Minibinder variants against a bacterial four-helix bundle protein

The binder covers a patch of helical surface and an adjoining loop on its target, a four-helix bundle protein from bacteria. Hydrophobic side chains run through this patch, with acidic and basic ones around them.

Target sequence, which may be one domain of the protein: MTKLTPMSANSDKPFDLEERTAVFGEQVIDFAKEIPKNEVTKPLISQIVRSGTSVGANYVEADDAVSNKEFRNKIATCKKEARETKHWCRMIVRAAPEMREKAKPLWQEAKELHLIFAAIHRSRSE

Starting binder sequence: VEALIREYLRSTRKFGRLARDQAYAIRFSREAGDNEEDWRLLERILEEDKRAFADWSREMRAKIAEEARREAQ

Predicted complex (target, then binder):
Amino acid sequence: MTKLTPMSANSDKPFDLEERTAVFGEQVIDFAKEIPKNEVTKPLISQIVRSGTSVGANYVEADDAVSNKEFRNKIATCKKEARETKHWCRMIVRAAPEMREKAKPLWQEAKELHLIFAAIHRSRSE
Amino acid sequence: VEALIREYLRSTRKFGRLARDQAYAIRFSREAGDNEEDWRLLERILEEDKRAFADWSREMRAKIAEEARREAQ
């Protein structure tokens, strides 16, 4: 065994939020690579890659925050980017309906991440 | 082995904080009468994460013990 990943044995989702959001970003990238490229989908691909990978990027910044205010601000951004990624999934399915089945698990994960970050943000209210 | 112990403790503290935050939000949402589908989903996520953490913790303690034995040679 080369390394121990913080993941559930009964799930393909890590319990560690840093790892979970990194995996989510990777899944968004893989999804984006499969989207048919045309003048309608190109800008949508750009948007979902940005929002999807930004969730984890902002979470690692929250993890390194030096104040509660900075932490809450970065968590709010994670929440916003997760919700935005749900939106882009919907837009991509409209533009490329053949992506519907591959978009579903991604949409579900974005919904779950949004709820998780909303919970953290509410718990840390001042 | 020291690196593994640090990782174990760091991850344990992080998960403890995350689980506490989620439990608070679930209780708050249930008492406030918020969307039941959402807080039940969050409840399910927390329970799954607790199980995953317990499994990971057991495996990590075993790995730490194994590495400690090897370093004692």

The 73-residue binder meets the target mainly through two helices. Helix 1 reaches target D16, L17, E18 and D63 and the stretch from A119 to R124. Helix 2 lies along target K111, E112, L115 and I116, and both helices touch F15 in the target's loop.

Each design is made from the best one so far, called the reference, and compared with it. Every gain, loss and unchanged result here is a computed estimate rather than a measurement, as is every structure.

When A52Y is introduced into the starting binder, predicted binding is weakened. A52, on helix 2, rests against target loop residues S8 and F15. The tyrosine keeps both contacts and also reaches target A9, so the contacts do not explain the loss, although a large ring may fit less comfortably beside the loop. The starting binder remains the reference.

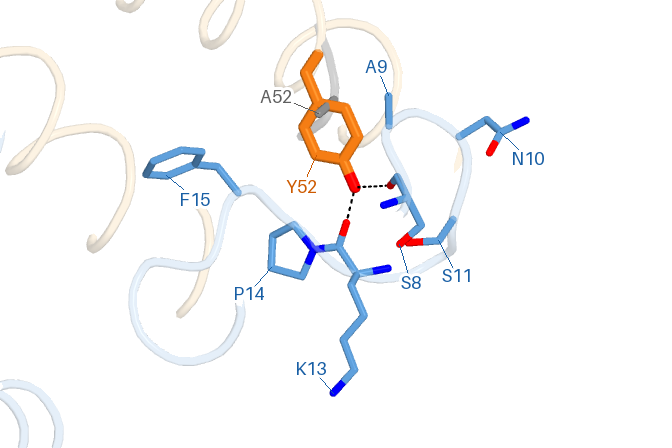
A52Y near target S8, A9 and F15, with the old side chain in gray, the new one in orange and target residues in blue. Here and below, any dashes link polar atoms that lie close in one sampled model; the description keeps to bonds found in a majority of the models.

A25S in the binder gives a far better predicted binder than the reference. A25, on helix 1, sits against target A119. Serine keeps that contact and adds hydrogen bonding to target R122 through both its side chain and its backbone, while binder A52 loses touch with target S8. The hydroxyl probably helps by supplying a polar partner with very little added bulk. This design becomes the reference.

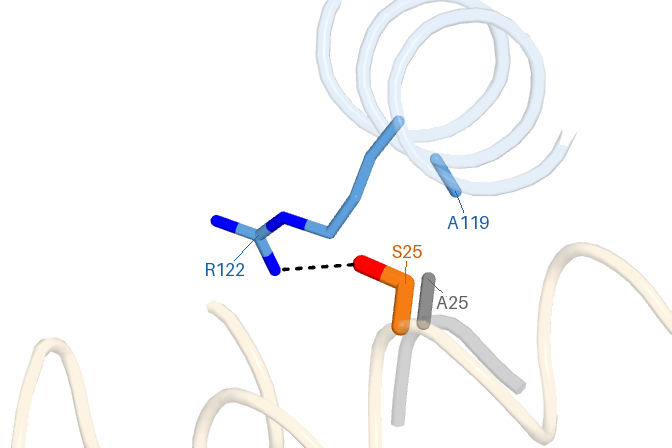
A25S beside target A119 and R122.

Should the binder carry I45Y, its affinity is expected to fall sharply. I45, on helix 2, lies against target E112 and I116. The tyrosine variant cannot be placed reliably on the target, so its contacts are unknown. A plausible reading is that a long, rigid ring is too much for a space that suits an aliphatic side chain. I45 stays.

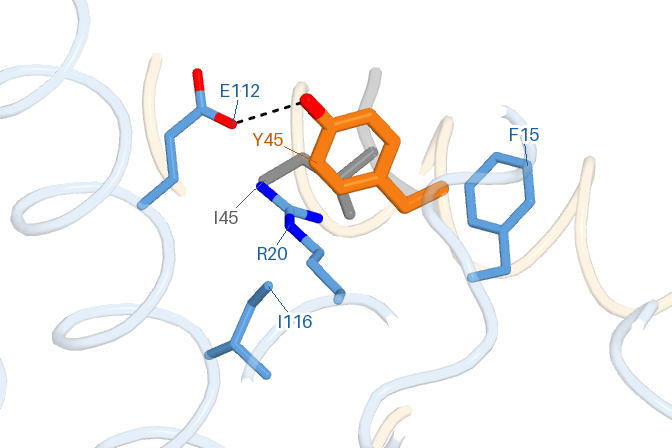
I45Y with target F15, R20, E112 and I116.

When R17D is introduced into the reference, modelled binding is greatly weakened. R17, on helix 1, lies close to target R124, and replacing one of a pair of positive charges with an acid would ordinarily look helpful. The variant has no dependable bound arrangement, however, and the arginine's contacts do not account for the loss. The edit is dropped.

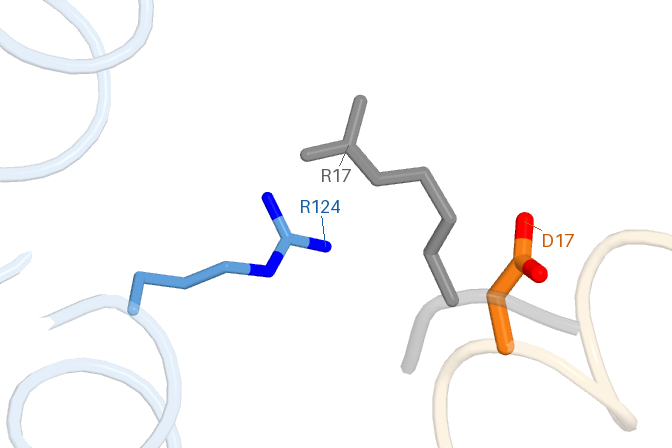
R17D next to target R124.

F28L in the binder yields a better predicted binder than the reference. On helix 1, both the phenylalanine and the leucine lean on target R122, and nearby binder Y24 loses its contact with that arginine. Leucine may fit the arginine's aliphatic stem more easily, but the contacts show no clear cause for the gain. F28L joins A25S in the reference.

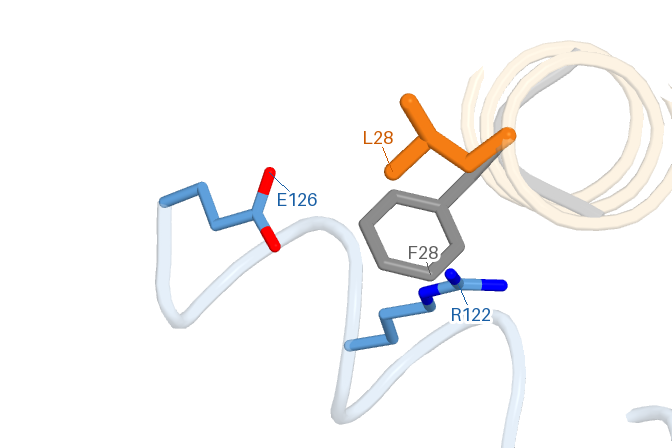
F28L beside target R122 and E126.

Should the binder carry D49V and W56I together, its computed affinity drops steeply. Both positions are on helix 2, where D49 touches target F15 and W56 covers target P6 and F15. No trustworthy complex emerges for the variant. Losing the broad tryptophan ring could leave the target loop poorly supported, but the change at binder D49 could matter as much. Neither edit is kept.

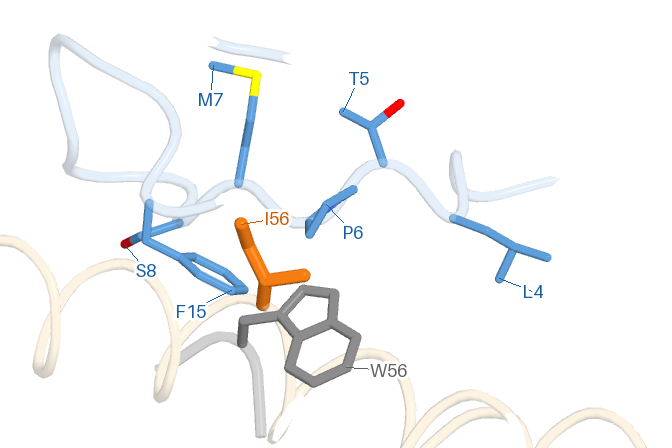
W56I, with the variant laid onto the earlier design's pose, near target L4, P6, S8 and F15.

When K14R and D21G are introduced into helix 1, predicted binding is much weaker. K14 forms salt bridges with target E18 and D63 and touches Y59. Arginine keeps those bridges, adds one to target D16 and hydrogen bonds to the tyrosine. Binder D21 nestles against target I120, S123 and R124, with a hydrogen bond to the serine and a salt bridge to the arginine, whereas glycine only grazes the serine.

Binder L18 also loses target L17, binder S25 loses a hydrogen bond to target R122, and binder R17 is no longer close to target R124. D21G is the likelier cause, since glycine removes contacts and tends to destabilize helices, but the edits are not tested separately. Both are dropped.

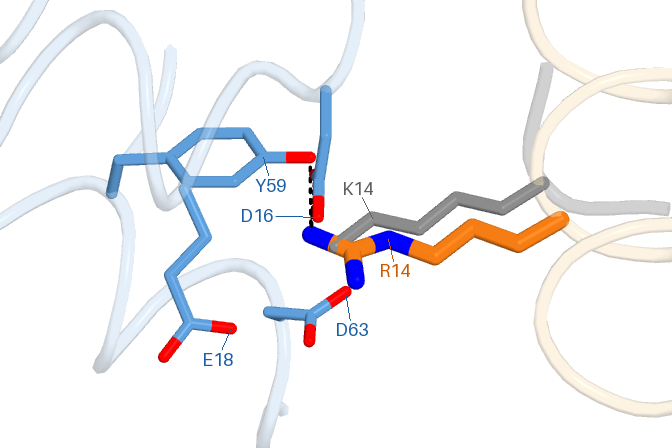
K14R among target D16, E18, Y59 and D63.

E7W with F15L makes for a far poorer predicted binder than the reference. On helix 1, E7 has no lasting contact with the target at this stage, while binder F15 meets target F15. The variant's position on the target is uncertain. Breaking up the aromatic pair is a reasonable suspect, although the added tryptophan cannot be cleared. The reference is unchanged.

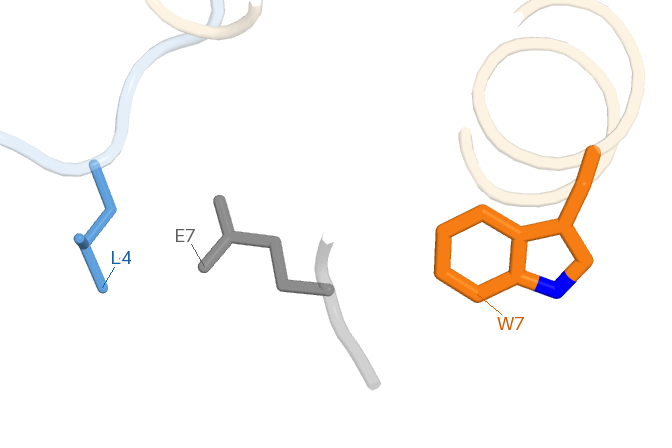
E7W, with the variant laid onto the earlier design's pose, shown with target L4.

Should the binder carry Y24F and D55L, its affinity is predicted to fall a long way. Y24, on helix 1, rests on target S123, and D55, on helix 2, only brushes target S8. Both edits remove polar groups, and the variant settles into no reliable binding mode. These modest contacts do not explain so large a loss, and neither edit is carried forward.

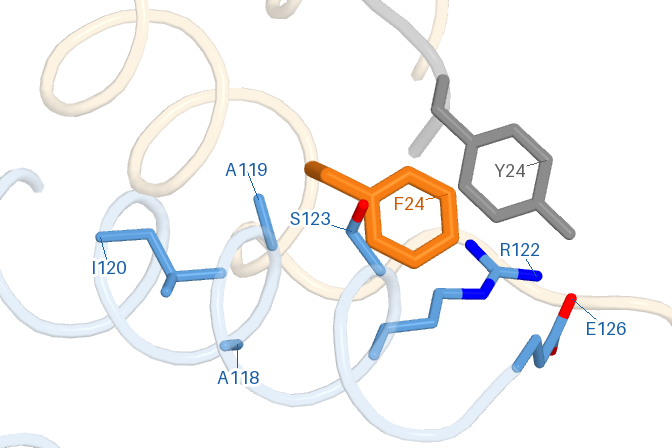
Y24F, with the variant laid onto the earlier design's pose, near target A119, R122, S123 and E126.

When D34E and E48R are introduced into the reference, predicted binding is improved. Neither D34, in the binder's connecting loop, nor E48, on helix 2, holds a steady target contact in that reference. The longer E34 forms a salt bridge with target R122. R48 lies against target L4 and P6, hydrogen bonds to the backbone of that leucine and pairs with target E112, although it also approaches the positive target R20.

Elsewhere, binder E7 and S11 engage target K13 and binder Q22 meets target I116, while binder L41 and W56 lose target E112 and P6, respectively. The longer side chains plausibly widen the interface, but neither edit can take the credit alone. Both join A25S and F28L in the reference.

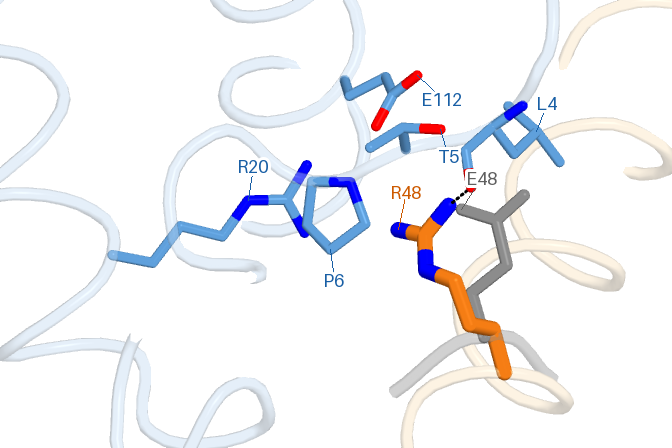
E48R with target L4, P6, R20 and E112.

E7F in the binder is predicted to be on par with the reference. E7, on helix 1, now forms a salt bridge with target K13, and phenylalanine finds no stable partner in its place. Binder S11 loses its hydrogen bond and binder E34 and R48 lose their salt bridges, while R48 gains contacts with target S8 and P14. Either these changes offset one another or the lost polar links contribute little. E7 stays.

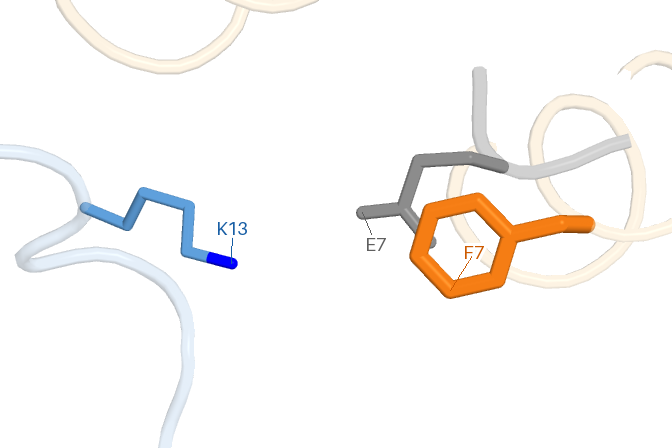
E7F near target K13.

Should the binder carry L18V, its affinity is expected to hold steady. L18, on helix 1, touches target L17 and I120, and valine still reaches both. Binder K14 loses target Y59, and binder L42 gains target L115. This hydrophobic spot appears to accept a somewhat shorter side chain, but the reference keeps leucine.

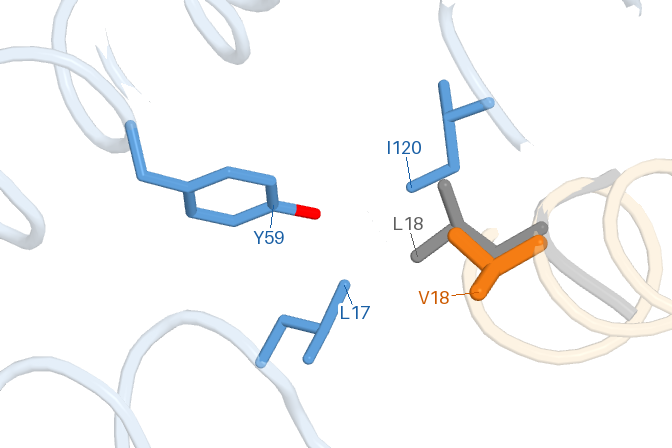
L18V with target L17, Y59 and I120.

When S25T is introduced into the reference, modelled binding is left essentially unchanged. Here S25 sits against target A119 and hydrogen bonds to target R122 through its own backbone. Threonine stays against target A119 and bonds to that residue's backbone instead. A small hydroxyl-bearing residue seems to serve with either partner. Serine is retained.

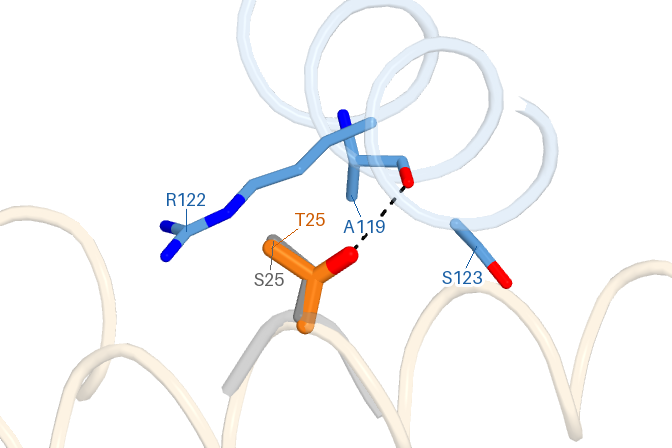
S25T beside target A119, R122 and S123.

I45L in the binder comes out level with the reference in predicted binding. Leucine keeps this helix 2 position in contact with target E112 but gives up I116. Binder Q22 also loses target I116, binder L41 loses target K111, and binder R48 loses its bridge to target E112. Set beside I45Y, this suggests that moderate size and aliphatic character matter more than the exact contacts. The reference keeps isoleucine.

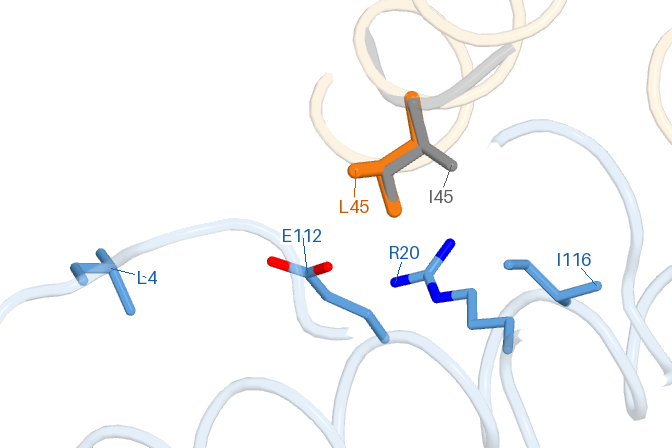
I45L with target L4, R20, E112 and I116.

Should the binder carry S25Q, its affinity is predicted to fall. Glutamine touches target A119, as serine does, and both lies against and hydrogen bonds to target R122. However, binder S29 loses its own hydrogen bond to that arginine, and binder K14 and D21 no longer rest on target Y59 and R124, respectively, though binder L42 gains target L115. The longer side chain may disturb its neighbors in a way that serine and threonine do not. The edit is dropped.

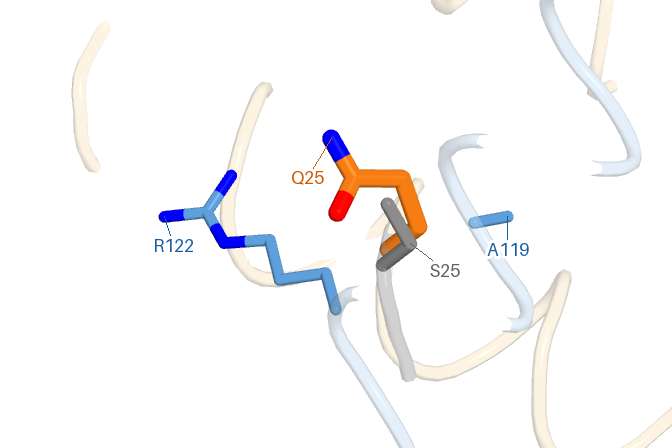
S25Q beside target A119 and R122.

When E34R is introduced into the reference, computed binding stays about the same. The charge reversal removes the salt bridge between the binder's loop and target R122, and the new arginine finds no regular partner. That bridge therefore seems dispensable, as exposed ion pairs on flexible loops often are. E34 is retained.

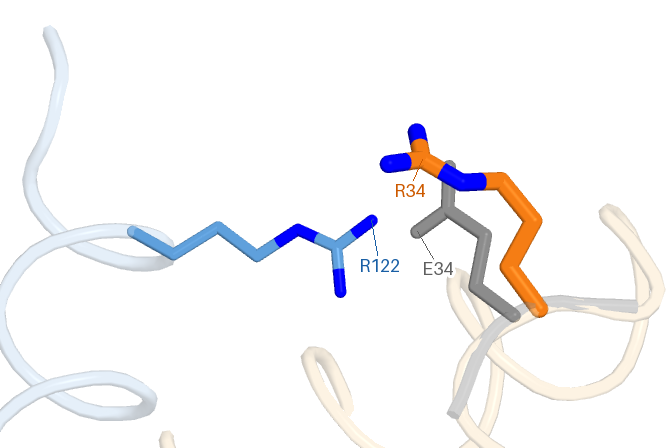
E34R near target R122.

R17D in the binder, this time on a reference that includes F28L, D34E and E48R, is predicted to bind about as well as that reference. Aspartate removes the positive charge beside target R124 but makes only glancing contact with it, and binder R48 loses its bridge to target E112. The same edit caused a large loss earlier, so its effect appears to depend on the rest of the binder, perhaps because a better-anchored interface can absorb it. R17 stays.

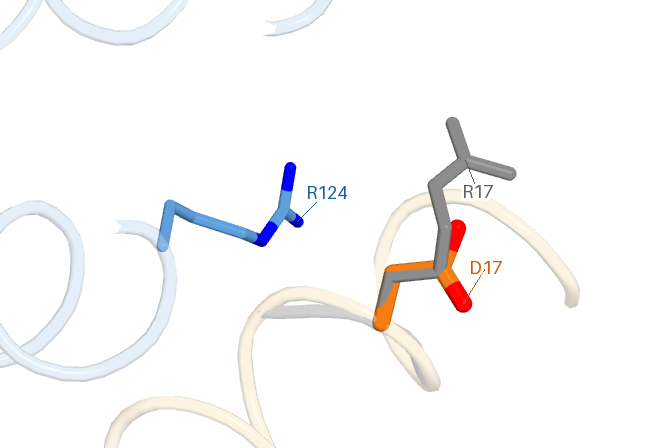
R17D shown with target R124.

Should the binder carry S11N and R48H, its affinity is expected to remain much the same. On helix 1, asparagine gives up the serine's hydrogen bond to target K13 and only skims that residue and target F15. Binder E7 also loses its bridge to the lysine. On helix 2, histidine trades the arginine's interactions for faint contact with target P6 and S8, which also ends the like-charge approach to target R20. That relief may offset the losses, but the result cautions against crediting the earlier gain to the contacts of binder R48. Neither edit is kept.

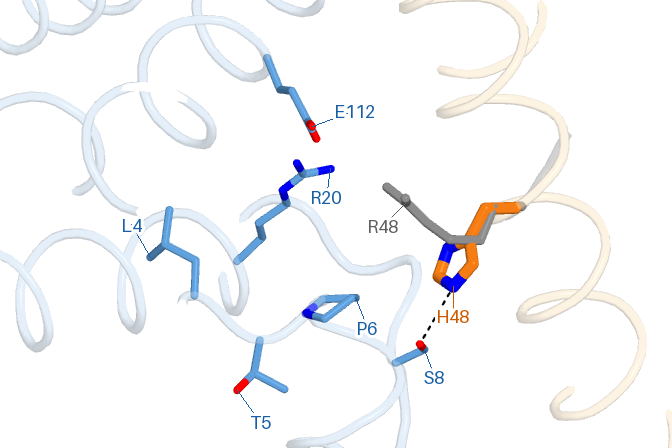
R48H with target L4, P6, S8, R20 and E112.

When K14W is introduced into the reference, predicted binding is weakened. Tryptophan on helix 1 touches target L17, in place of the lysine's salt bridges to target E18 and D63 and its contact with Y59. Binder R10 also loses its bridge to target D63, and binder D21 and Q22 lose some packing. New contacts from binder D38, L42 and A52 do not make up the difference. This acidic patch probably prefers a positive partner, and K14 stays.

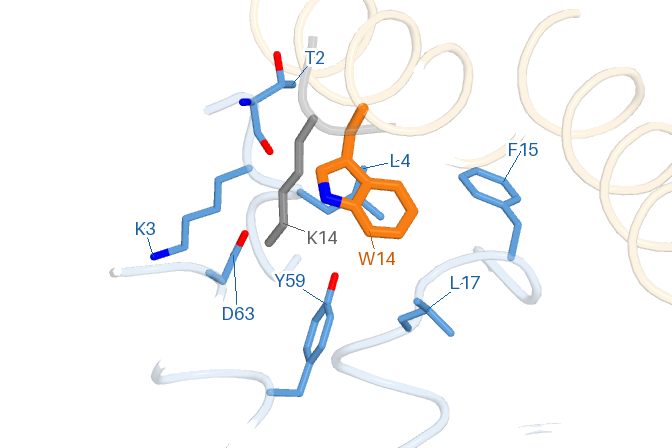
K14W with target F15, L17, Y59 and D63.

The best design overall carries A25S, F28L, D34E and E48R. It ranks far above the starting binder in predicted binding, and its interface is modelled with confidence.

Its sequence: VEALIREYLRSTRKFGRLARDQAYSIRLSREAGENEEDWRLLERILERDKRAFADWSREMRAKIAEEARREAQ

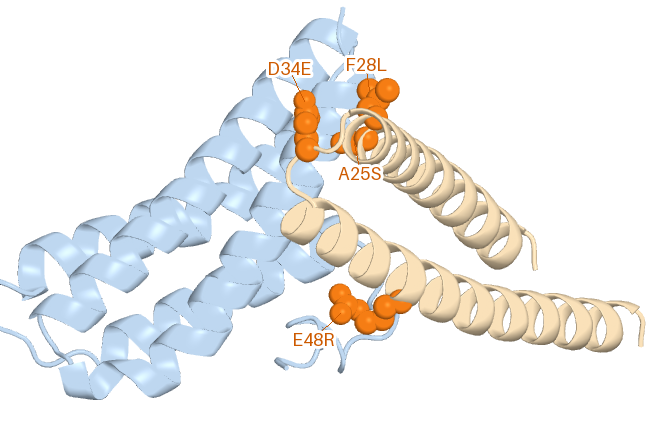
The whole final complex, with the target in pale blue, the binder in pale orange and the side chains that differ from the start as orange spheres.

Against this target, the predictions most clearly favor a small hydroxyl-bearing residue, serine or threonine, at binder position 25, facing target A119 and R122. They prefer leucine to phenylalanine at binder position 28, and lysine to tryptophan at position 14, opposite target E18 and D63. The hydrophobic contacts suit medium-sized aliphatic residues in the binder: leucine or valine at 18, and isoleucine or leucine at 45. Binder E34 and R48 are favored as a pair, although each can be replaced with little predicted change.

Binder D21, which engages target S123 and R124, is best retained, as are binder Y24 and the binder residues F15, D49 and W56 around target F15, though the evidence for all of these comes from paired edits. The predictions argue against tyrosine at binder positions 45 and 52 and against the longer glutamine at 25. Aspartate at binder position 17 is also best avoided, since it is neutral in one setting and very costly in another.